The binder covers a mostly helical surface of the cell division protein ZapA from Synergistota, where leucines and aromatic rings lie among charged side chains. The binder is a nanobody, numbered sequentially along its chain rather than by an antibody scheme. Every structure and outcome here is computed, with a model's interface score deciding each verdict in place of an experiment.

Target: MTSSLRDVTIKVGRSVYHVRTSLDDESLLRVTTLMAEFTGELEHTLDQEKILLLLCLQLGWTLERIRSKIDGISEELEEQ

Starting design: QVQLVESGGGLVQAGGSLRLSCAASGFTIETNVMYWYRQAPGKEREWVAAIFVLIGVTEYADSVKGRFTISRDNAKNTVYLQMNSLKPEDTAVYYCYVLRGGKYWGQGTQVTVSA

Predicted complex (target, then binder):
Amino acid sequence: MTSSLRDVTIKVGRSVYHVRTSLDDESLLRVTTLMAEFTGELEHTLDQEKILLLLCLQLGWTLERIRSKIDGISEELEEQ
Amino acid sequence: QVQLVESGGGLVQAGGSLRLSCAASGFTIETNVMYWYRQAPGKEREWVAAIFVLIGVTEYADSVKGRFTISRDNAKNTVYLQMNSLKPEDTAVYYCYVLRGGKYWGQGTQVTVSA
């Protein structure tokens, strides 16, 4: 499994970004496909900055809900 | 399998209201962006409204702002489009749409607004 940094190109909404990452191609495809599912149909309708903001809000709230569930499970295991 | 089924279309006089429903199955709408599009005879399909269901953010085409409201009921896995102050120009087939591992359209529901 390779974890070396490499330069890749990522499209989000209307814009293309150059990024250095250690994600492999399969993981990168999964992440970018998920992002496109949230933003791809609005790219010609909303400002690029708003597209990025909505994506951040969507992912951030999803992560917070996951973290809360994990914290709850850990607390239950410690009480046993 | 992902399915979207629209309902609530019909014939209404200008100035009237209709509420469209889009019942989803095969996935939960909560973590998705749900869309309404419409297609008038002889025209290309155009975007009407979108909702980021999880965060409750809504967006509208300029032509419907202030008259149409997109909403959802997560317990029923259903998205709605409340259409008020209808105009003959709103006459179209209305489609529900989601992009989730593929592009999925409902069958459409006809809305006809008479002068």

Each step is made on the best design so far and compared with it. Changes always refer to the binder.

## Step 1: Positions 30 and 52

Glu30 in CDR1 forms a salt bridge with target Arg65, and Phe52 in CDR2 rests on target Leu42 and Leu54. What does E30R+F52Q do?

Prediction: The pair is predicted to be very damaging, and the model cannot place the binder reliably. Charge repulsion and the loss of a hydrophobic ring are both plausible causes.

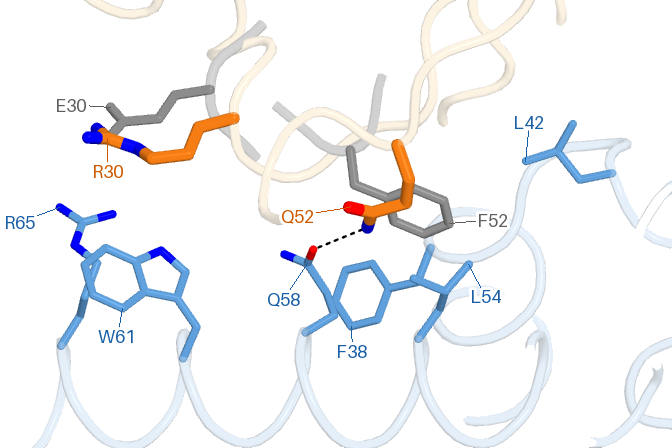
F52Q and E30R (old side chains gray, new ones orange) with target residues in blue, including Leu42, Leu54 and Arg65. The close-ups each come from a single predicted structure, whose polar contacts are dashed; only those that persist from model to model count as bonds in the text.

## Step 2: Positions 31 and 59

Thr31 in CDR1 grazes target Phe38 and Gln58, while Glu59 in CDR2 touches target Leu46 and pairs with Lys50. How does T31H+E59W fare?

Prediction: Predicted binding is sharply reduced, with no dependable docking. Either larger side chain may crowd the interface.

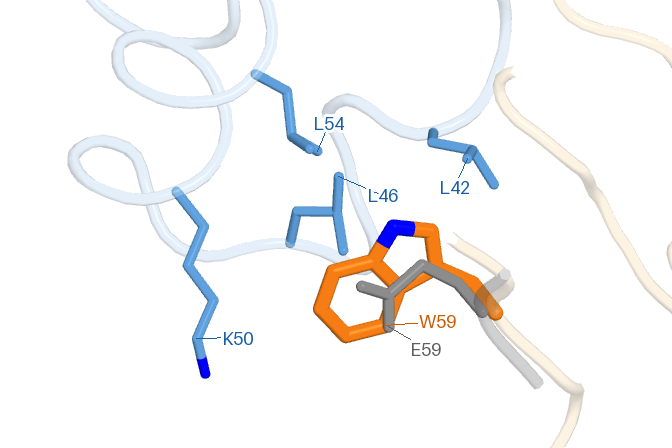
E59W with target Leu42, Leu46, Lys50 and Leu54.

## Step 3: Three CDR2 positions

The binder's Leu54 lies against target Gln58, Trp61, Thr62 and Arg65, and its Phe52 and Val57 both touch target Leu54. What follows from F52E+L54E+V57I?

Prediction: This variant is far inferior by the score, and its placement is uncertain. Burying two carboxylates is probably costly, though no change is tested alone.

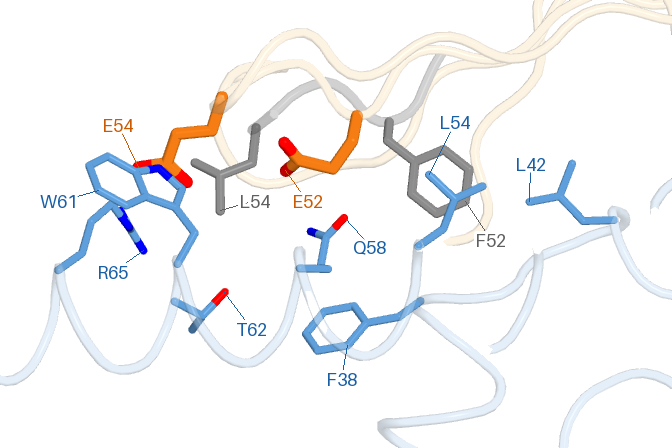
L54E and F52E with target Leu42, Leu54, Trp61 and Arg65.

## Step 4: Position 59

Glu59 supplies the salt bridge to target Lys50. What happens with E59L?

Prediction: The change is predicted to be tolerated, with no real gain, so Glu59 stays. Leu59 contacts target Leu42 and Leu46, while binder Phe52 reaches Gln58 and binder Ala50 leaves Leu42. Hydrophobic contact seems to compensate for the lost charge pair.

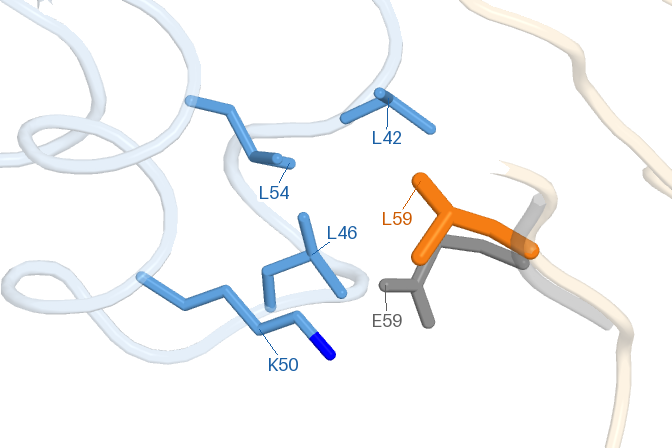
E59L with target Leu42, Leu46 and Lys50.

## Step 5: Positions 59 and 97

Tyr97 in CDR3 lies against target Glu41 and hydrogen-bonds to it, and Glu59 pairs with target Lys50. What is the effect of E59D+Y97N?

Prediction: The design is predicted to bind much worse, and no trustworthy complex emerges. Both shorter side chains may fall short of their partners.

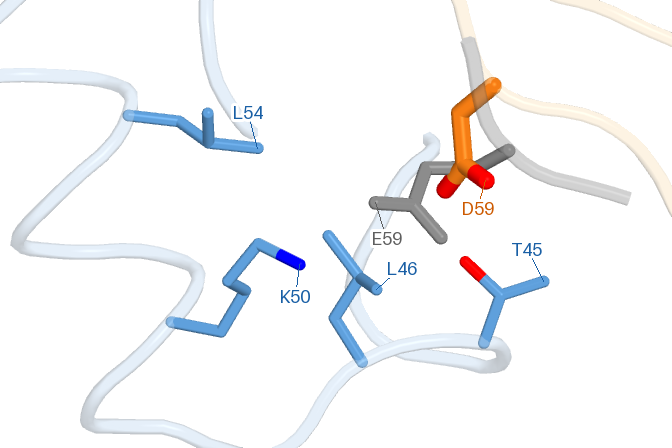
E59D with target Leu46 and Lys50.

## Step 6: Position 54

The binder's Leu54 fits against target Gln58, Trp61, Thr62 and Arg65. How does L54K compare?

Prediction: It is expected to reduce affinity. Lys54 keeps only the Trp61 contact, and the bridge from binder Glu30 to Arg65 disappears. A positive charge beside that arginine is probably unfavorable.

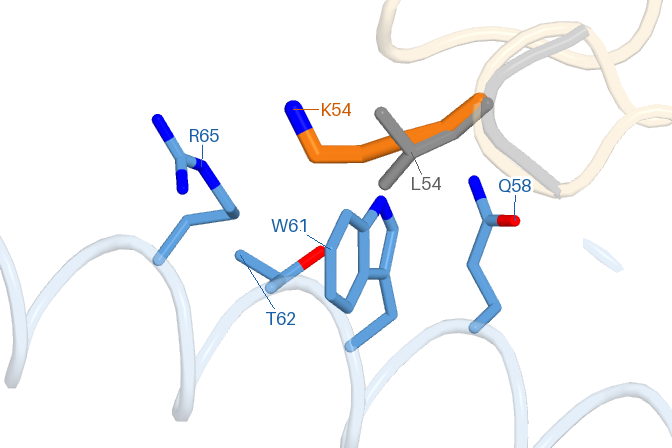
L54K with target Gln58, Trp61, Thr62 and Arg65.

## Step 7: Position 101

Gly101 in CDR3 makes a backbone hydrogen bond to target Glu37. What does G101E bring?

Prediction: Predicted binding is essentially unchanged, and Gly101 stays. Glu101 makes the same bond, which needs no particular side chain.

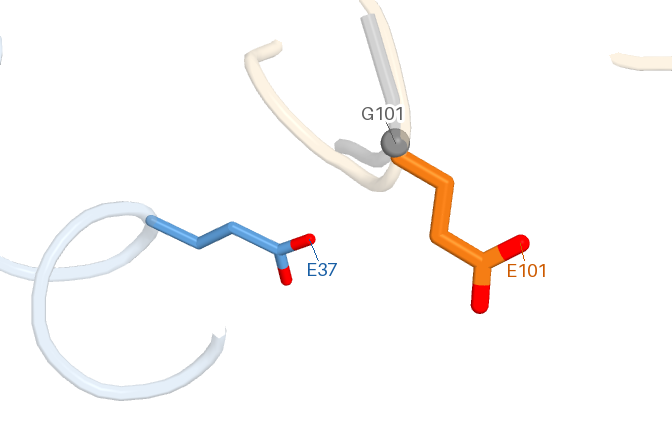
G101E with target Glu37.

## Step 8: Positions 55 and 99

Ile55 in CDR2 touches target Leu57 and Trp61, and Leu99 in CDR3 touches target Glu37 and Glu41. What comes of I55A+L99M?

Prediction: A steep drop in affinity is expected, and the binder finds no convincing position. Alanine may leave a hydrophobic gap, but the methionine could also contribute.

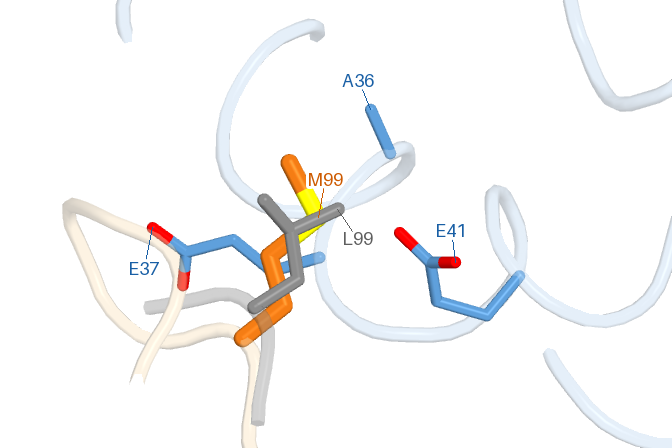
L99M with target Ala36, Glu37 and Glu41.

## Step 9: Positions 97 and 101

Tyr97 bonds to target Glu41, and the Gly101 backbone to target Glu37. How does Y97R+G101Y perform?

Prediction: Together they are predicted to be severely damaging, leaving the binding mode unresolved. Arginine complements Glu41 in charge but may be a poor substitute for the ring, a failure in which Tyr101 could share.

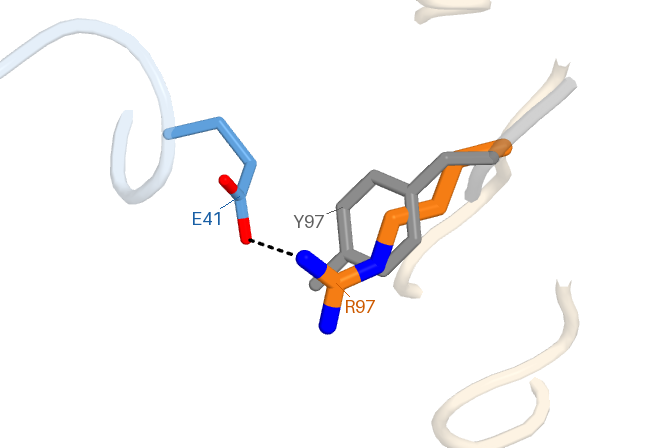
Y97R with target Glu41.

## Step 10: Positions 31, 54 and 101

Thr31 skims target Phe38 and Gln58, binder Leu54 sits against target Trp61 and its neighbors, and Gly101 bonds to target Glu37. What about T31G+L54G+G101R?

Prediction: Predicted binding is improved, and this becomes the best design so far. Both new glycines brush Trp61, and Arg101 keeps the backbone bond. Binder Glu30 now contacts Trp61, and Phe52 reaches Gln58. The glycines may let the loops settle closer, or arginine may suit the acidic patch; the credit cannot be divided.

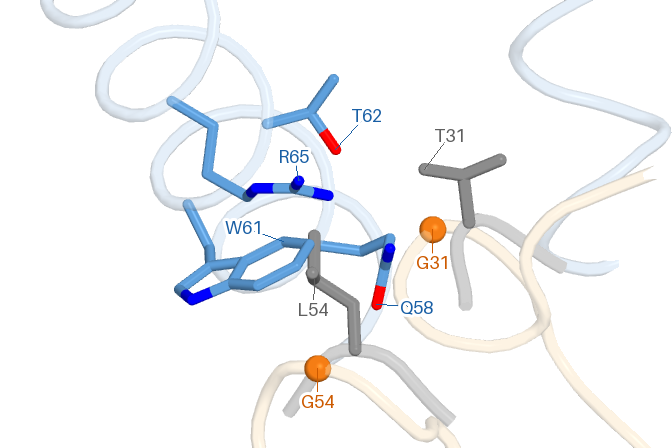
L54G and T31G with target Gln58, Trp61, Thr62 and Arg65.

## Step 11: Position 52

Phe52 now spans target Leu42, Leu54 and Gln58. What does F52L do?

Prediction: The variant is predicted to bind worse. Leu52 touches only target Leu54, and the binder's framework Trp47 loses Leu42. Leucine seems too small to span this patch.

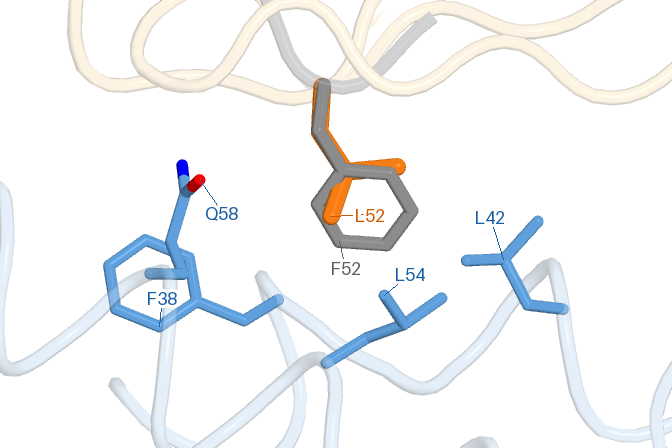
F52L with target Leu42, Leu54 and Gln58.

## Step 12: Position 54

Gly54 makes only light contact with target Trp61. How does G54Y fare?

Prediction: It is inferior by the score. Tyr54 meets target Trp61 and Thr62, but binder Glu30 loses both Trp61 and Arg65, suggesting that the ring displaces a useful contact.

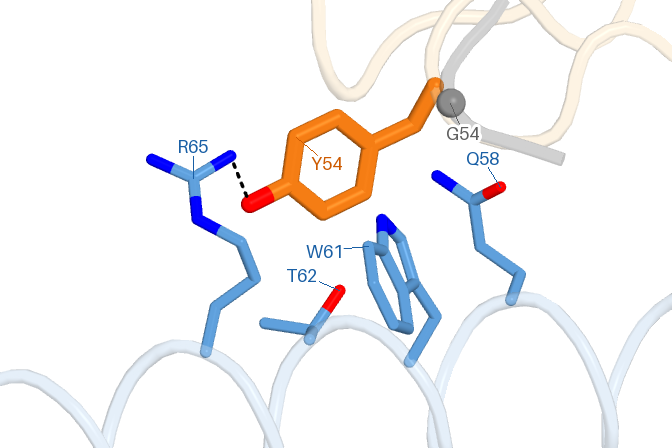
G54Y with target Trp61, Thr62 and Arg65.

## Step 13: Positions 31, 54 and 101

Gly31 and Gly54 lie lightly against target Trp61, and the Arg101 backbone bonds to target Glu37. What results from G31D+G54L+R101G?

Prediction: The set is predicted to be tolerated without advantage and is not kept. Asp31 bridges to target Arg65, binder Leu54 regains its original contacts, and Gly101 retains the bond. Glu30 loses Trp61 and Arg65, and Phe52 loses Gln58, so gains and losses appear to cancel.

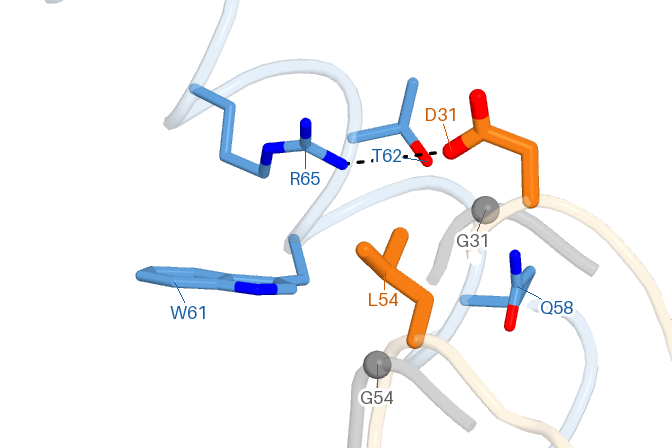
G54L and G31D with target Gln58, Trp61, Thr62 and Arg65.

## Step 14: Position 99

Leu99 lies against target Glu37 and Glu41. What is the effect of L99N?

Prediction: The change is expected to enhance affinity and is carried forward. Asn99 touches only Glu37, but binder Gly31 gains a backbone hydrogen bond to target Gln58, and Phe52 reaches target Thr39. A small polar residue probably suits these acidic surroundings better.

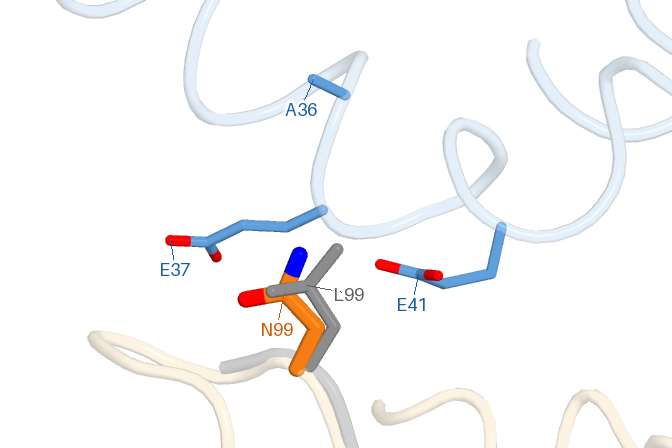
L99N with target Ala36, Glu37 and Glu41.

## Step 15: Position 30

Glu30 rests on target Trp61. How does E30D compare?

Prediction: Predicted binding stays about level, so Glu30 remains. Asp30 keeps Trp61 and forms a salt bridge with target Arg65; the contacts do not explain why this brings no gain.

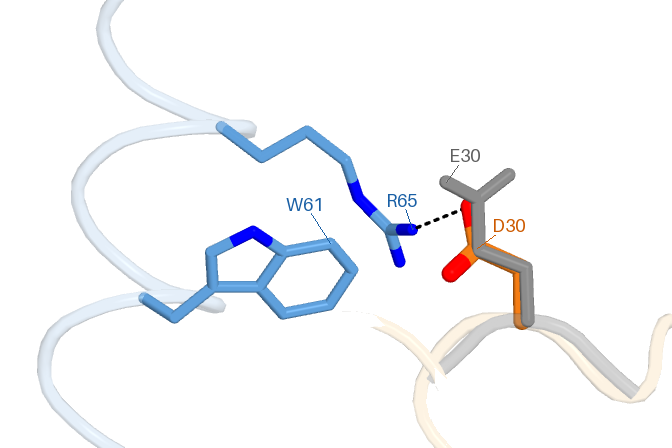
E30D with target Trp61 and Arg65.

## Step 16: Positions 35 and 55

Tyr35 in CDR1 touches target Glu41 and Leu42, and Ile55 touches target Leu57 and Trp61. What does Y35H+I55F do?

Prediction: The pair is predicted to be advantageous, and both changes are kept. His35 retains only Leu42, while Phe55 adds target Gln58. Binder Asn99 gains a hydrogen bond to Glu41, although Gly31 loses its bond to Gln58. Broader coverage by phenylalanine or room freed near Glu41 could account for the gain.

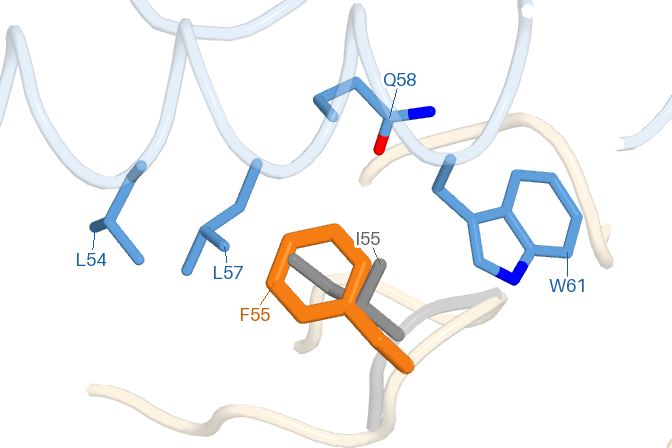
I55F with target Leu57, Gln58 and Trp61.

## Step 17: Positions 31 and 54

Gly31 grazes target Phe38, Gln58, Trp61 and Arg65, and Gly54 grazes Trp61. What follows from G31A+G54T?

Prediction: Predicted binding is greatly reduced. Thr54 presses on Trp61, while Ala31 and binder Phe55 lose contact with it. The added atoms may upset the fit around this ring, though either change could be responsible.

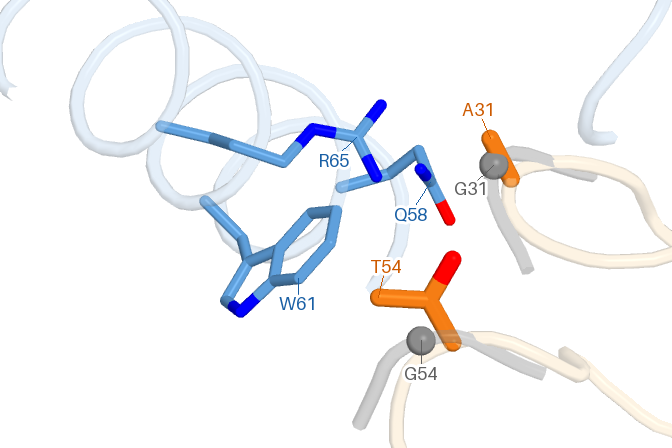
G31A and G54T with target Gln58, Trp61 and Arg65.

## Step 18: Positions 52 and 99

Phe52 covers target Thr39, Leu42, Leu54 and Gln58, while Asn99 touches target Glu37 and bonds to Glu41. How does F52W+N99F fare?

Prediction: The design is predicted to bind worse. Trp52 keeps both leucines and bonds to the target Phe38 backbone, but loses Thr39 and Gln58. Phe99 contacts target Ala36, Glu37 and Glu41 without the hydrogen bond, and binder Val33 and His35 now meet target Gly40. The larger rings may shift the binder into a poorer fit.

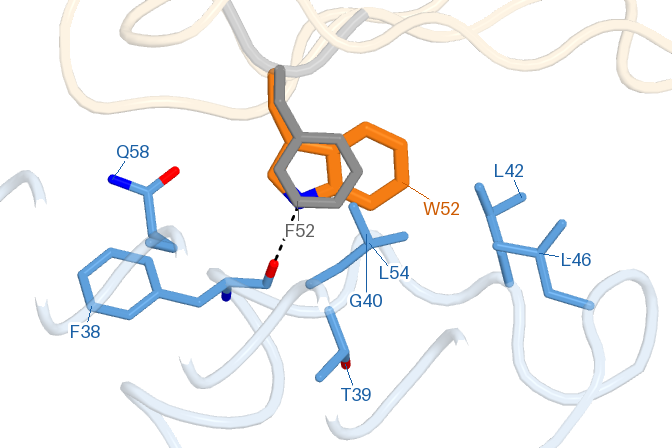
F52W with target Phe38, Thr39, Leu42, Leu54 and Gln58.

## What this target wants

The best design overall comes from step 16 and carries T31G+Y35H+L54G+I55F+L99N+G101R. It is predicted to bind far better than the start, with a confidently modelled interface.

Final design: QVQLVESGGGLVQAGGSLRLSCAASGFTIEGNVMHWYRQAPGKEREWVAAIFVGFGVTEYADSVKGRFTISRDNAKNTVYLQMNSLKPEDTAVYYCYVNRRGKYWGQGTQVTVSA

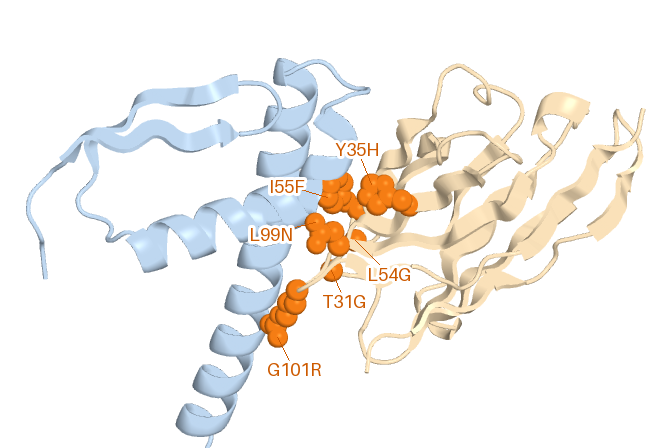
The final complex, with the target pale blue, the binder pale orange and side chains that differ from the start as orange spheres.

The predictions favor a hydrophobic center, with binder Phe52 spanning target Leu42 and Leu54, and Phe55 covering target Leu57, Gln58 and Trp61. Binder Val33, His35, Trp47 and Val57 complete this surface. Against target Glu37 and Glu41, they favor hydrogen bonding from Tyr97, a small polar Asn99 and the backbone at position 101.

Near target Trp61, glycines at binder positions 31 and 54 do well, as does Asp31 with Leu54 in the step that also restores Gly101. Position 30 accepts either acidic residue, and position 59 takes glutamate or leucine, so salt bridges appear negotiable.

The predictions argue against leucine at binder position 52 and lysine or tyrosine at 54. With less certainty, because the changes come in combinations, they also disfavor polar residues or tryptophan at 52, shrinking 55, replacing Tyr97 and pairing Ala31 with Thr54.